Shaping a minibinder against a Pithovirus 3'-5' exonuclease

The starting design is a 94-residue helical minibinder that rests mainly with its third and fourth helices against the target, a 3'-5' exonuclease from Pithoviruses.

Target sequence, possibly one domain of the protein: MQHLVLDDQVDVYYLCDFEEAENAFSQLFASKPNLLGLSTETTVGQEKESLLQLAMDNVVYIYPILNLSSCLPPSLKKILNSPNIIKSGVNIEADALSLNKNYSLNLRGVLDLQKVALAMGYKDTSLLYLVKHWNLPLGNKESVKKHIYKITWHKQLSDKHLEYAARDAYLSLQLAKKMLVRVD

Starting binder: SEEEKKSKKLIKKLEKYSKKNPDIKEKLSLVKKEPLGLLMYVYLKVLELKAKVVEKKKLTKEQKKMLKAYLIFLKAYGIPEFKEIIEEIEKILK

The two are predicted to dock like this:
Amino acid sequence: MQHLVLDDQVDVYYLCDFEEAENAFSQLFASKPNLLGLSTETTVGQEKESLLQLAMDNVVYIYPILNLSSCLPPSLKKILNSPNIIKSGVNIEADALSLNKNYSLNLRGVLDLQKVALAMGYKDTSLLYLVKHWNLPLGNKESVKKHIYKITWHKQLSDKHLEYAARDAYLSLQLAKKMLVRVD
Amino acid sequence: SEEEKKSKKLIKKLEKYSKKNPDIKEKLSLVKKEPLGLLMYVYLKVLELKAKVVEKKKLTKEQKKMLKAYLIFLKAYGIPEFKEIIEEIEKILK
């Protein structure tokens, strides 16, 4: 299990095998969350997602779904299929369709933040714009993005690349809260 | 959490309103069986905005936008218990 800390306050875990992943996801499912952030990373030129990220308030799990695809953790499948556990993200409906196709999953409870932003009257609904608008921390997102085509997400990853992979899932969670829990 | 704090305040406000509104009283009583969190906050905000419409008060443009966003959230959650409130919101927005 590889570990780092995002912004000195959010634990990021890279789950190295089935046992680590099932233990982490079983504990996550047992915590009865009602909202998670979800993101993926795909190596340029590959069809299937290399990584799947799930974010809670204080934890991000990075699951190497491509390398561990022979036996997907039952608790991960339960989380993804549970409509009462909302998974949020920008353009996440496209991500859900792709994951369902590539890994025989059935994602339910999908909250697309692009649709939420459109309903709220935003013209620019990209994650980067919305994150900047709500003053959420970008970390290394822009610097790593300049060279994203060089990153092989299905191979050994540095802490820098793990931070980048975790960031979108974390931001999706925080953005959903910012957009929906407002002071009138 | 922030949404839990705001939910407790909303419940107090809606309890006062529910004395004169049986539909809000019924919908508010269902809240006691749900865990507090973002779902509960969204549901309570929808009840607050519905209460304004029942009192024949106009919703602001920003309140209508937020109601549209809350509708997307409730539909994503996708449980049968929300069917009635979703239909009511859709009528308010039209």
């Amino acid at each position: 299990m590889q570990h780092l800390v995002l912004d000195d306050q959010v634990d990021v875990y890279y789950l190295c095998d089935f046992e680590e992943a099932e233990n982490a996801f079983s504990q996550l499912f047992a915590s009865k969350p009602n909202l998670l952030g979800l993101s993926t990373e795909t190596t340029v030129g590959q069809e299937k997602e290399s990584l799947l990220q799930l974010a809670m308030d204080n934890v991000v799990y990075i699951y190497p779904i491509l390398n561990l695809s022979s036996c997907l953790p039952p608790s991960l499948k339960k989380i993804l299929n549970s409509p009462n556990i909302i998974k949020s993200g920008v353009n996440i409906e496209a991500d859900a369709l792709s994951l369902n196709k590539n890994y025989s999953l059935n994602l339910r409870g999908v909250l697309d933040l692009q649709k939420v932003a459109l309903a709220m009257g935003y013209k620019d609904t990209s994650l980067l714009y919305l994150v900047k608008h709500w003053n959420l921390p970008l970390g290394n997102k822009e610097s790593v993005k300049k060279h994203i085509y060089k990153i092989t997400w299905h191979k050994q990853l540095s802490d820098k690349h793990l931070e980048y992979a975790a960031r979108d899932a974390y931001l999706s969670l925080q953005l959903a809260k910012k957009m929906l829990v407002r002071v009138d | 959490s922030e949404e839990e704090k705001k939910s407790k305040k909303l419940i107090k406000k809606l309890e006062k309103y529910s004395k004169k509104n049986p539909d809000i009283k019924e919908k508010l009583s269902l809240v006691k069986k749900e865990p507090l969190g973002l779902l509960m906050y969204v549901y309570l905000k929808v009840l607050e905005l519905k209460a304004k419409v029942v009192e024949k008060k106009k919703l602001t443009k920003e309140q209508k936008k937020m109601l549209k966003a809350y509708l997307i959230f409730l539909k994503a959650y996708g449980i049968p218990e929300f069917k009635e409130i979703i239909e009511e919101i859709e009528k308010i927005l039209k």

On helix 4, K65, M66 and A69 gather around target M120, I72 lies against target K115 and V116, and Y70 meets target L180. F73 covers target I86, L111 and L180, A76 touches target L111, and Y77 reaches target N84 and I86. Helix 3 sets L38 against target L35 and L180, and Y41 against target V181, which E3 also touches from helix 1.

All structures and binding outcomes here are computed, so experiments might tell a different story. Each variant is built on and compared with the reference, the best design so far. Residues belong to the binder unless marked as the target's.

1. What do K68V and Y77T do together on helix 4? Prediction: Binding weakens. V68 sits more closely against target A119 than lysine does, but T77 keeps only target I86, losing the tyrosine's contact with target N84. The shorter reach of threonine may be the cost, though the two replacements cannot be separated.

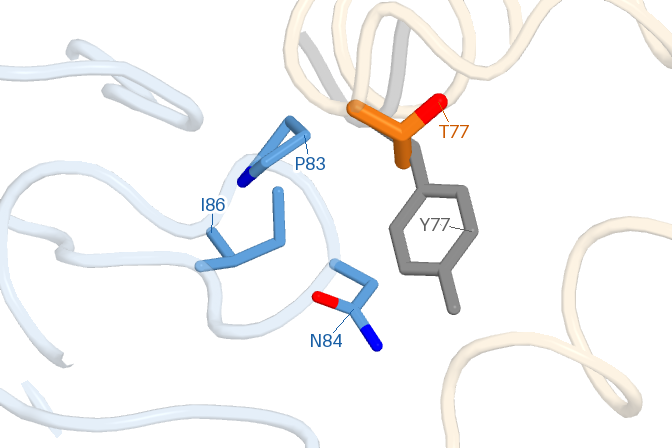
Y77T beside target P83, N84 and I86, with the old side chain gray, the new one orange and target residues blue. The close-ups each come from a single predicted structure, whose polar contacts are dashed; the text follows the consensus of the predictions, so the two can differ.

2. How does helix 3 respond to L38I and K45R? Prediction: This variant is predicted to bind better and becomes the reference. I38 keeps leucine's hydrophobic partners, target L35 and L180. K45 has no steady partner, whereas R45 comes near the likewise positive target R182, and M66 leaves target M120. These contacts do not explain the gain.

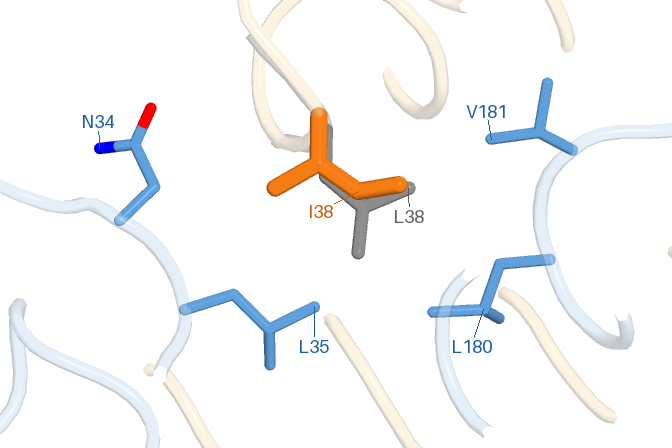
L38I with target N34, L35, L180 and V181.

3. What follows from L39Q on helix 3? Prediction: A predicted gain, and Q39 is carried forward. Leucine only rests against target N34, while glutamine also hydrogen-bonds to it, suggesting that an amide suits this polar neighbor. Elsewhere, I38 picks up target V181 and M66 regains target M120, although E3 loses a salt bridge with target K177.

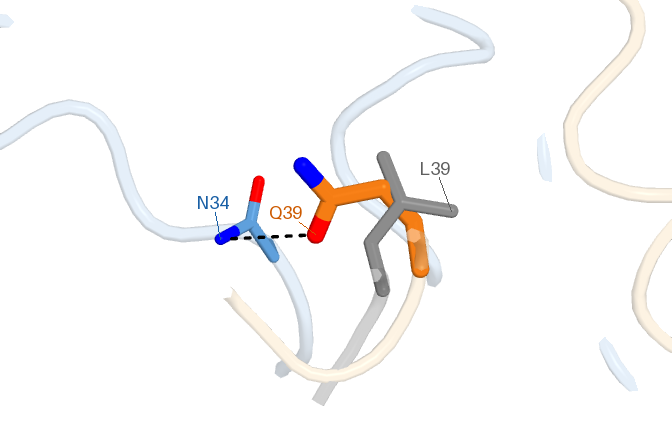
L39Q next to target N34.

4. Do K6I on helix 1 and Y41V on helix 3 make a difference? Prediction: Modelled binding is about the same, so the reference stays. I6 trades lysine's hydrogen bond to the backbone of target R182 for contact with target V181, which V41 touches just as tyrosine does. E3 recovers its salt bridge and Y70 loses a hydrogen bond to the backbone of target L180, so gains and losses may cancel.

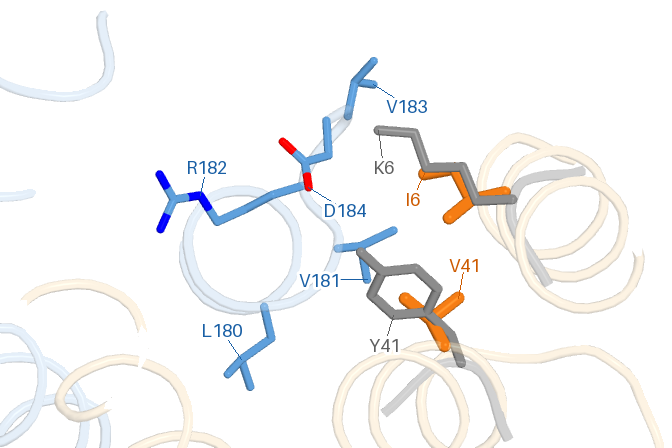
K6I and Y41V along target L180 through D184.

5. What happens with A69E and Y77M on helix 4? Prediction: The variant is far less likely to bind, by the model. E69 keeps alanine's contact with target M120, adds target A119 and forms a salt bridge with target R182, but M66 loses target M120 and R182. M77 gives up target N84. A charge crowding a nonpolar patch, the missing ring, or both could be responsible.

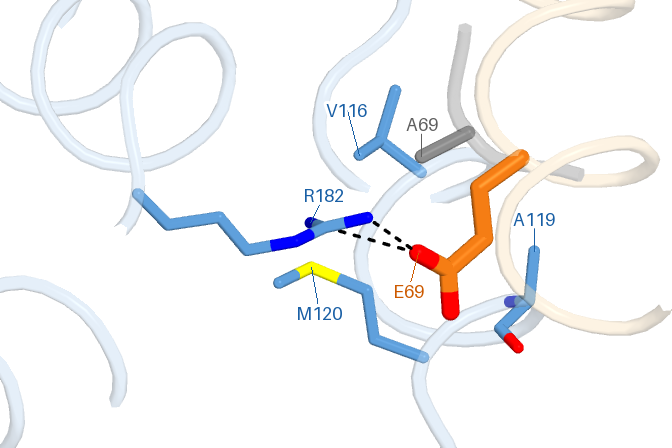
A69E among target V116, A119, M120 and R182.

6. How do the neighboring replacements A76N and Y77Q fare? Prediction: A large predicted loss. A76 only grazes the surface around target L111, while N76 hydrogen-bonds to the backbone of target V110. Q77 retains target I86 but not target N84, and K6 and Q39 lose hydrogen bonds. The new bond may not repay the cost of taking polar groups out of water.

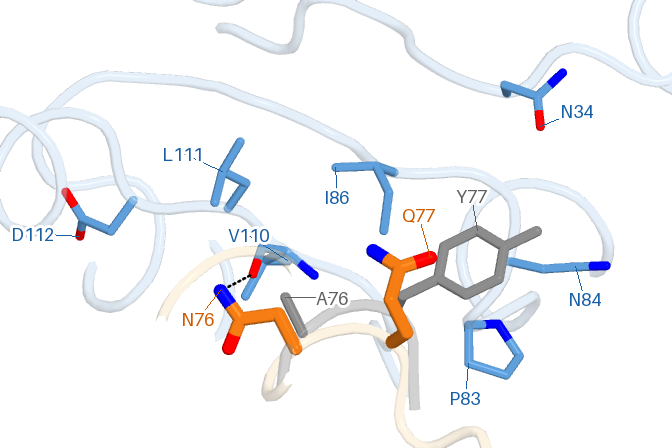
A76N and Y77Q near target N84, I86, V110 and L111.

7. What comes of Y41F and Y43H on helix 3? Prediction: The pair is predicted to strengthen binding, and both enter the reference. Y41 touches only target V181, whereas F41 spans target V181, R182 and V183. Position 43 has no steady contact before or after. K6 moves its hydrogen bond to the backbone of target V181 and touches target V183, E3 regains target K177, and Q39 loses the bond gained in variant 3. Removing the hydroxyl may let the ring settle along this loop, but F41 is not tested alone.

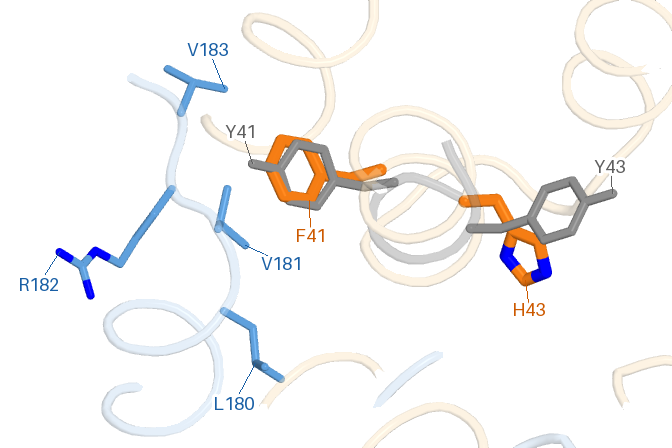
Y41F and Y43H with target L180, V181, R182 and V183.

8. Does L36S, in a binder loop, change anything? Prediction: Expected binding is essentially unchanged, and the reference keeps L36. Leucine and serine both merely brush target N34, which suggests that this side chain contributes little to the interface.

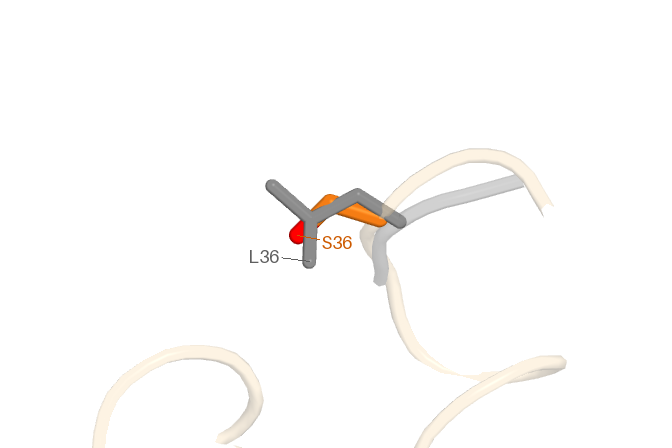
L36S, with no target residue near enough to be drawn.

9. What is the effect of R45M on helix 3 with Y77N on helix 4? Prediction: This variant is predicted to bind far worse. In the reference, R45 now hydrogen-bonds to the backbone of target R182, lies against target V183 and forms a salt bridge with target D184. M45 holds none of these, N77 loses target N84, and the binder shifts. Either replacement could account for the drop.

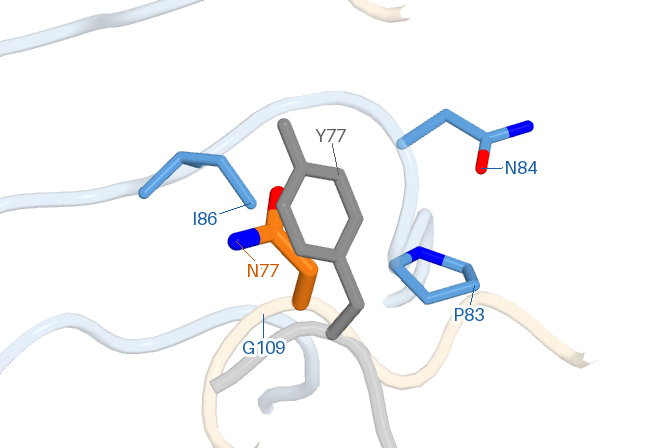
Y77N beside target P83, N84, I86 and G109.

10. Where do L10F on helix 1 and K65G on helix 4 lead? Prediction: Modelled binding falls sharply. F10 keeps leucine's contact with target V183, though K6 loses its hold on target V181 and V183. K65 lies against target M120, which glycine hardly reaches. Glycine may also destabilize the helix, and the bulkier F10 may disturb its neighbors.

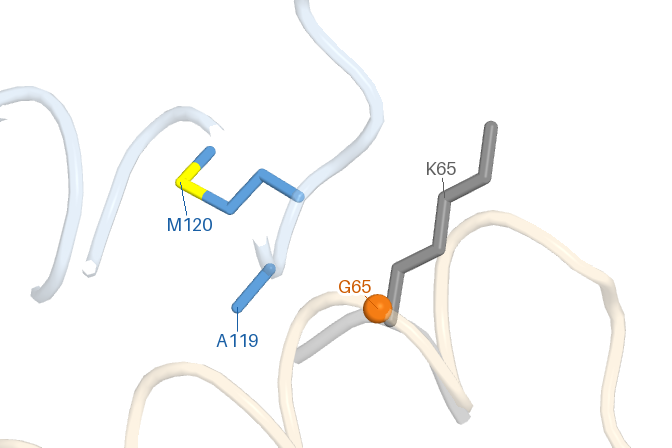
K65G opposite target A119 and M120.

11. What about K65Y on helix 4 with I79W in the following loop? Prediction: The pair is predicted to weaken binding greatly. Y65 keeps target M120 and adds target A119, while W79 meets target N84 instead of isoleucine's partner, target P83. E3, L10 and I38 lose contacts elsewhere, so the large rings may fit locally at the expense of the overall seating.

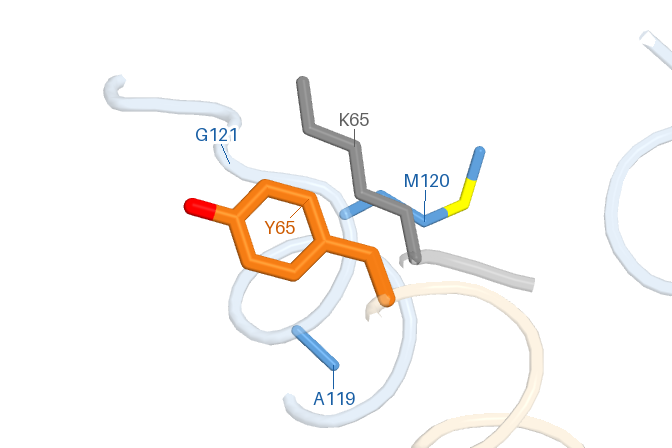
K65Y with target A119, M120 and G121.

12. What does R45M do alone? Prediction: By the model, binding becomes much less likely. Methionine still touches target V183, but cannot supply arginine's hydrogen bond to the backbone of target R182 or its salt bridge with target D184. The binder shifts and helix 1 loses contacts, as in variant 9. Arginine's polar tip appears to anchor this target loop.

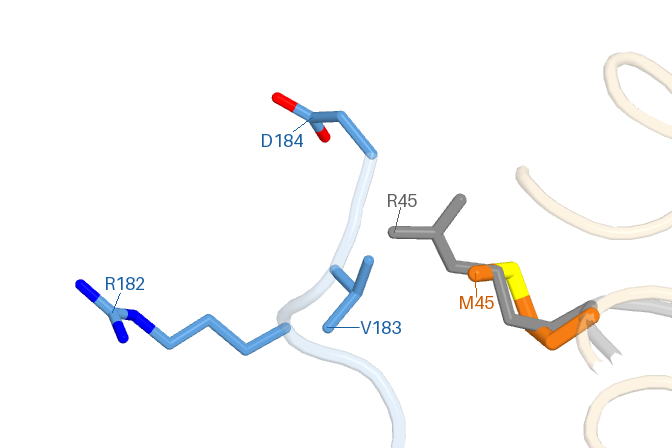
R45M beside target R182, V183 and D184.

13. How do F41T on helix 3 and K68M on helix 4 compare with the reference? Prediction: A steep predicted loss. T41 keeps none of the ring's contacts with target V181, R182 and V183, and M68 only skims target A119, where lysine sits closely. The lost hydrophobic surface at 41 is a plausible cause, though not isolated. Valine, tolerated in variant 4, is similar in size to threonine but wholly nonpolar.

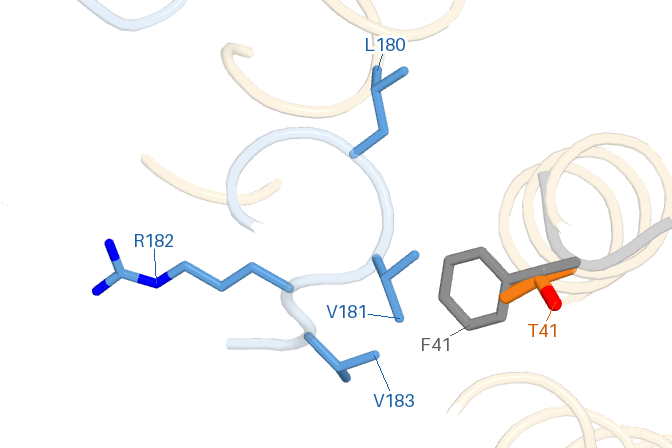
F41T facing target L180 through V183.

14. What results from R45K, which restores the starting residue? Prediction: It is predicted to bind worse. Lysine keeps the positive charge yet makes no lasting contact with arginine's partners, target R182, V183 and D184. Charge alone seems insufficient, and arginine's longer reach and broad hydrogen-bonding group probably matter.

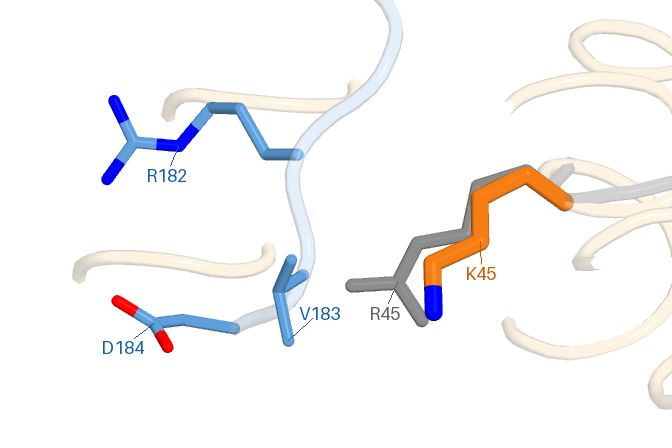
R45K with target R182, V183 and D184.

15. What if R45K is combined with I72E on helix 4? Prediction: The computed loss in binding is large. K45 gives up arginine's contacts and only grazes target D184. E72 keeps target V116 but loses isoleucine's contact with target K115, despite their opposite charges. The drop exceeds that for R45K alone, suggesting that this site prefers a nonpolar side chain.

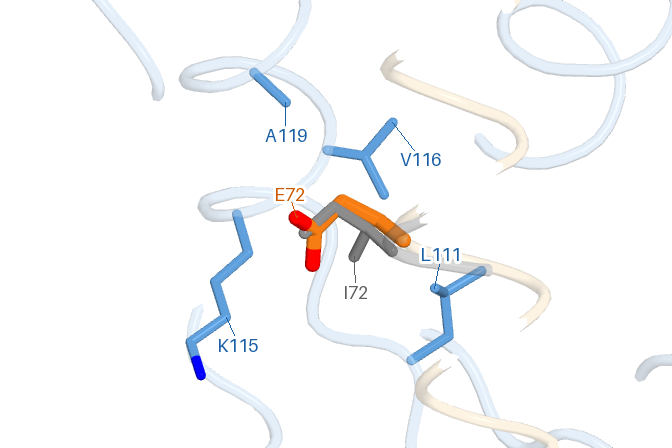
I72E among target L111, K115, V116 and A119.

16. How does I72Q fare by itself? Prediction: This replacement is predicted to weaken binding severely. I72 rests against target K115 and V116, but the glutamine variant cannot be placed reliably on the target, so its contacts are unknown. Since glutamine is uncharged, the problem it shares with glutamate is probably the loss of a branched hydrophobic group.

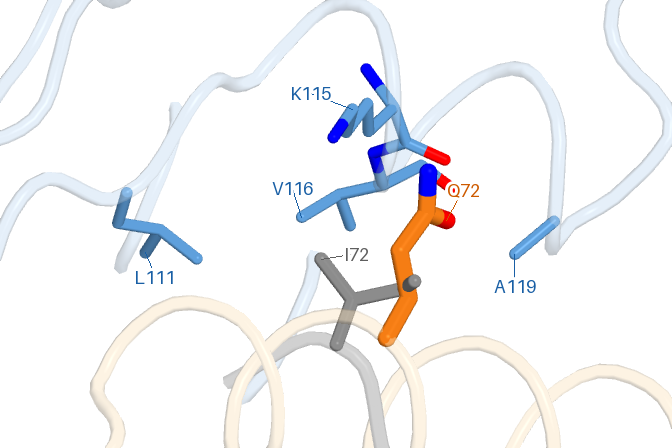
I72Q laid onto the reference's pose, with target L111, K115, V116 and A119.

17. What does R45K do alongside F73G on helix 4? Prediction: The variant is predicted to bind far worse. In the reference, F73 covers target L111 and L180 while R45 holds the target's terminal loop. No dependable arrangement emerges for the variant. As R45K alone costs less, glycine probably adds harm by emptying a hydrophobic site, loosening the helix, or both.

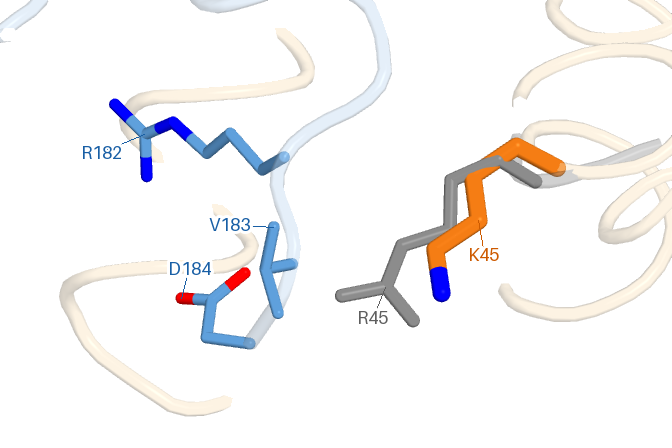
R45K near target R182, V183 and D184.

The best design overall is variant 7, which carries L38I, L39Q, Y41F, Y43H and K45R. It is predicted to bind far better than the start, and its interface is modelled with confidence.

Final binder: SEEEKKSKKLIKKLEKYSKKNPDIKEKLSLVKKEPLGIQMFVHLRVLELKAKVVEKKKLTKEQKKMLKAYLIFLKAYGIPEFKEIIEEIEKILK

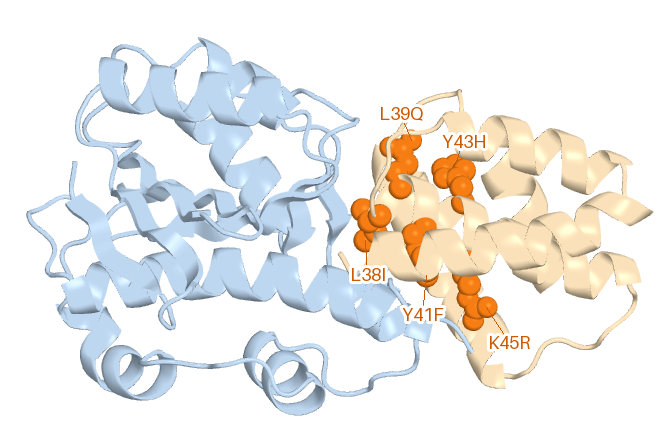
The whole final complex, with the target pale blue, the binder pale orange and side chains that differ from the start as orange spheres.

The predictions favor a hydrophobic center with polar anchors around it. On helix 4, that means branched, nonpolar I72 against target K115 and V116, and aromatic F73 over target L111 and L180. On helix 3, nonpolar I38 and F41 cover target L35 and L180 through V183, while glutamine at 39 suits target N34. Position 45 calls for arginine, which engages both the backbone of target R182 and the charge of target D184, with K6 and L10 supporting the same target loop.

The predictions disfavor polar side chains at 72 and lysine or methionine at 45. Less certainly, because the evidence comes from paired replacements, they favor keeping tyrosine at 77 and alanine at 69 and 76, and avoiding threonine at 41, glycine in helix 4 and large rings at 65 and 79. A new hydrogen bond or salt bridge is best judged together with the contacts lost around it.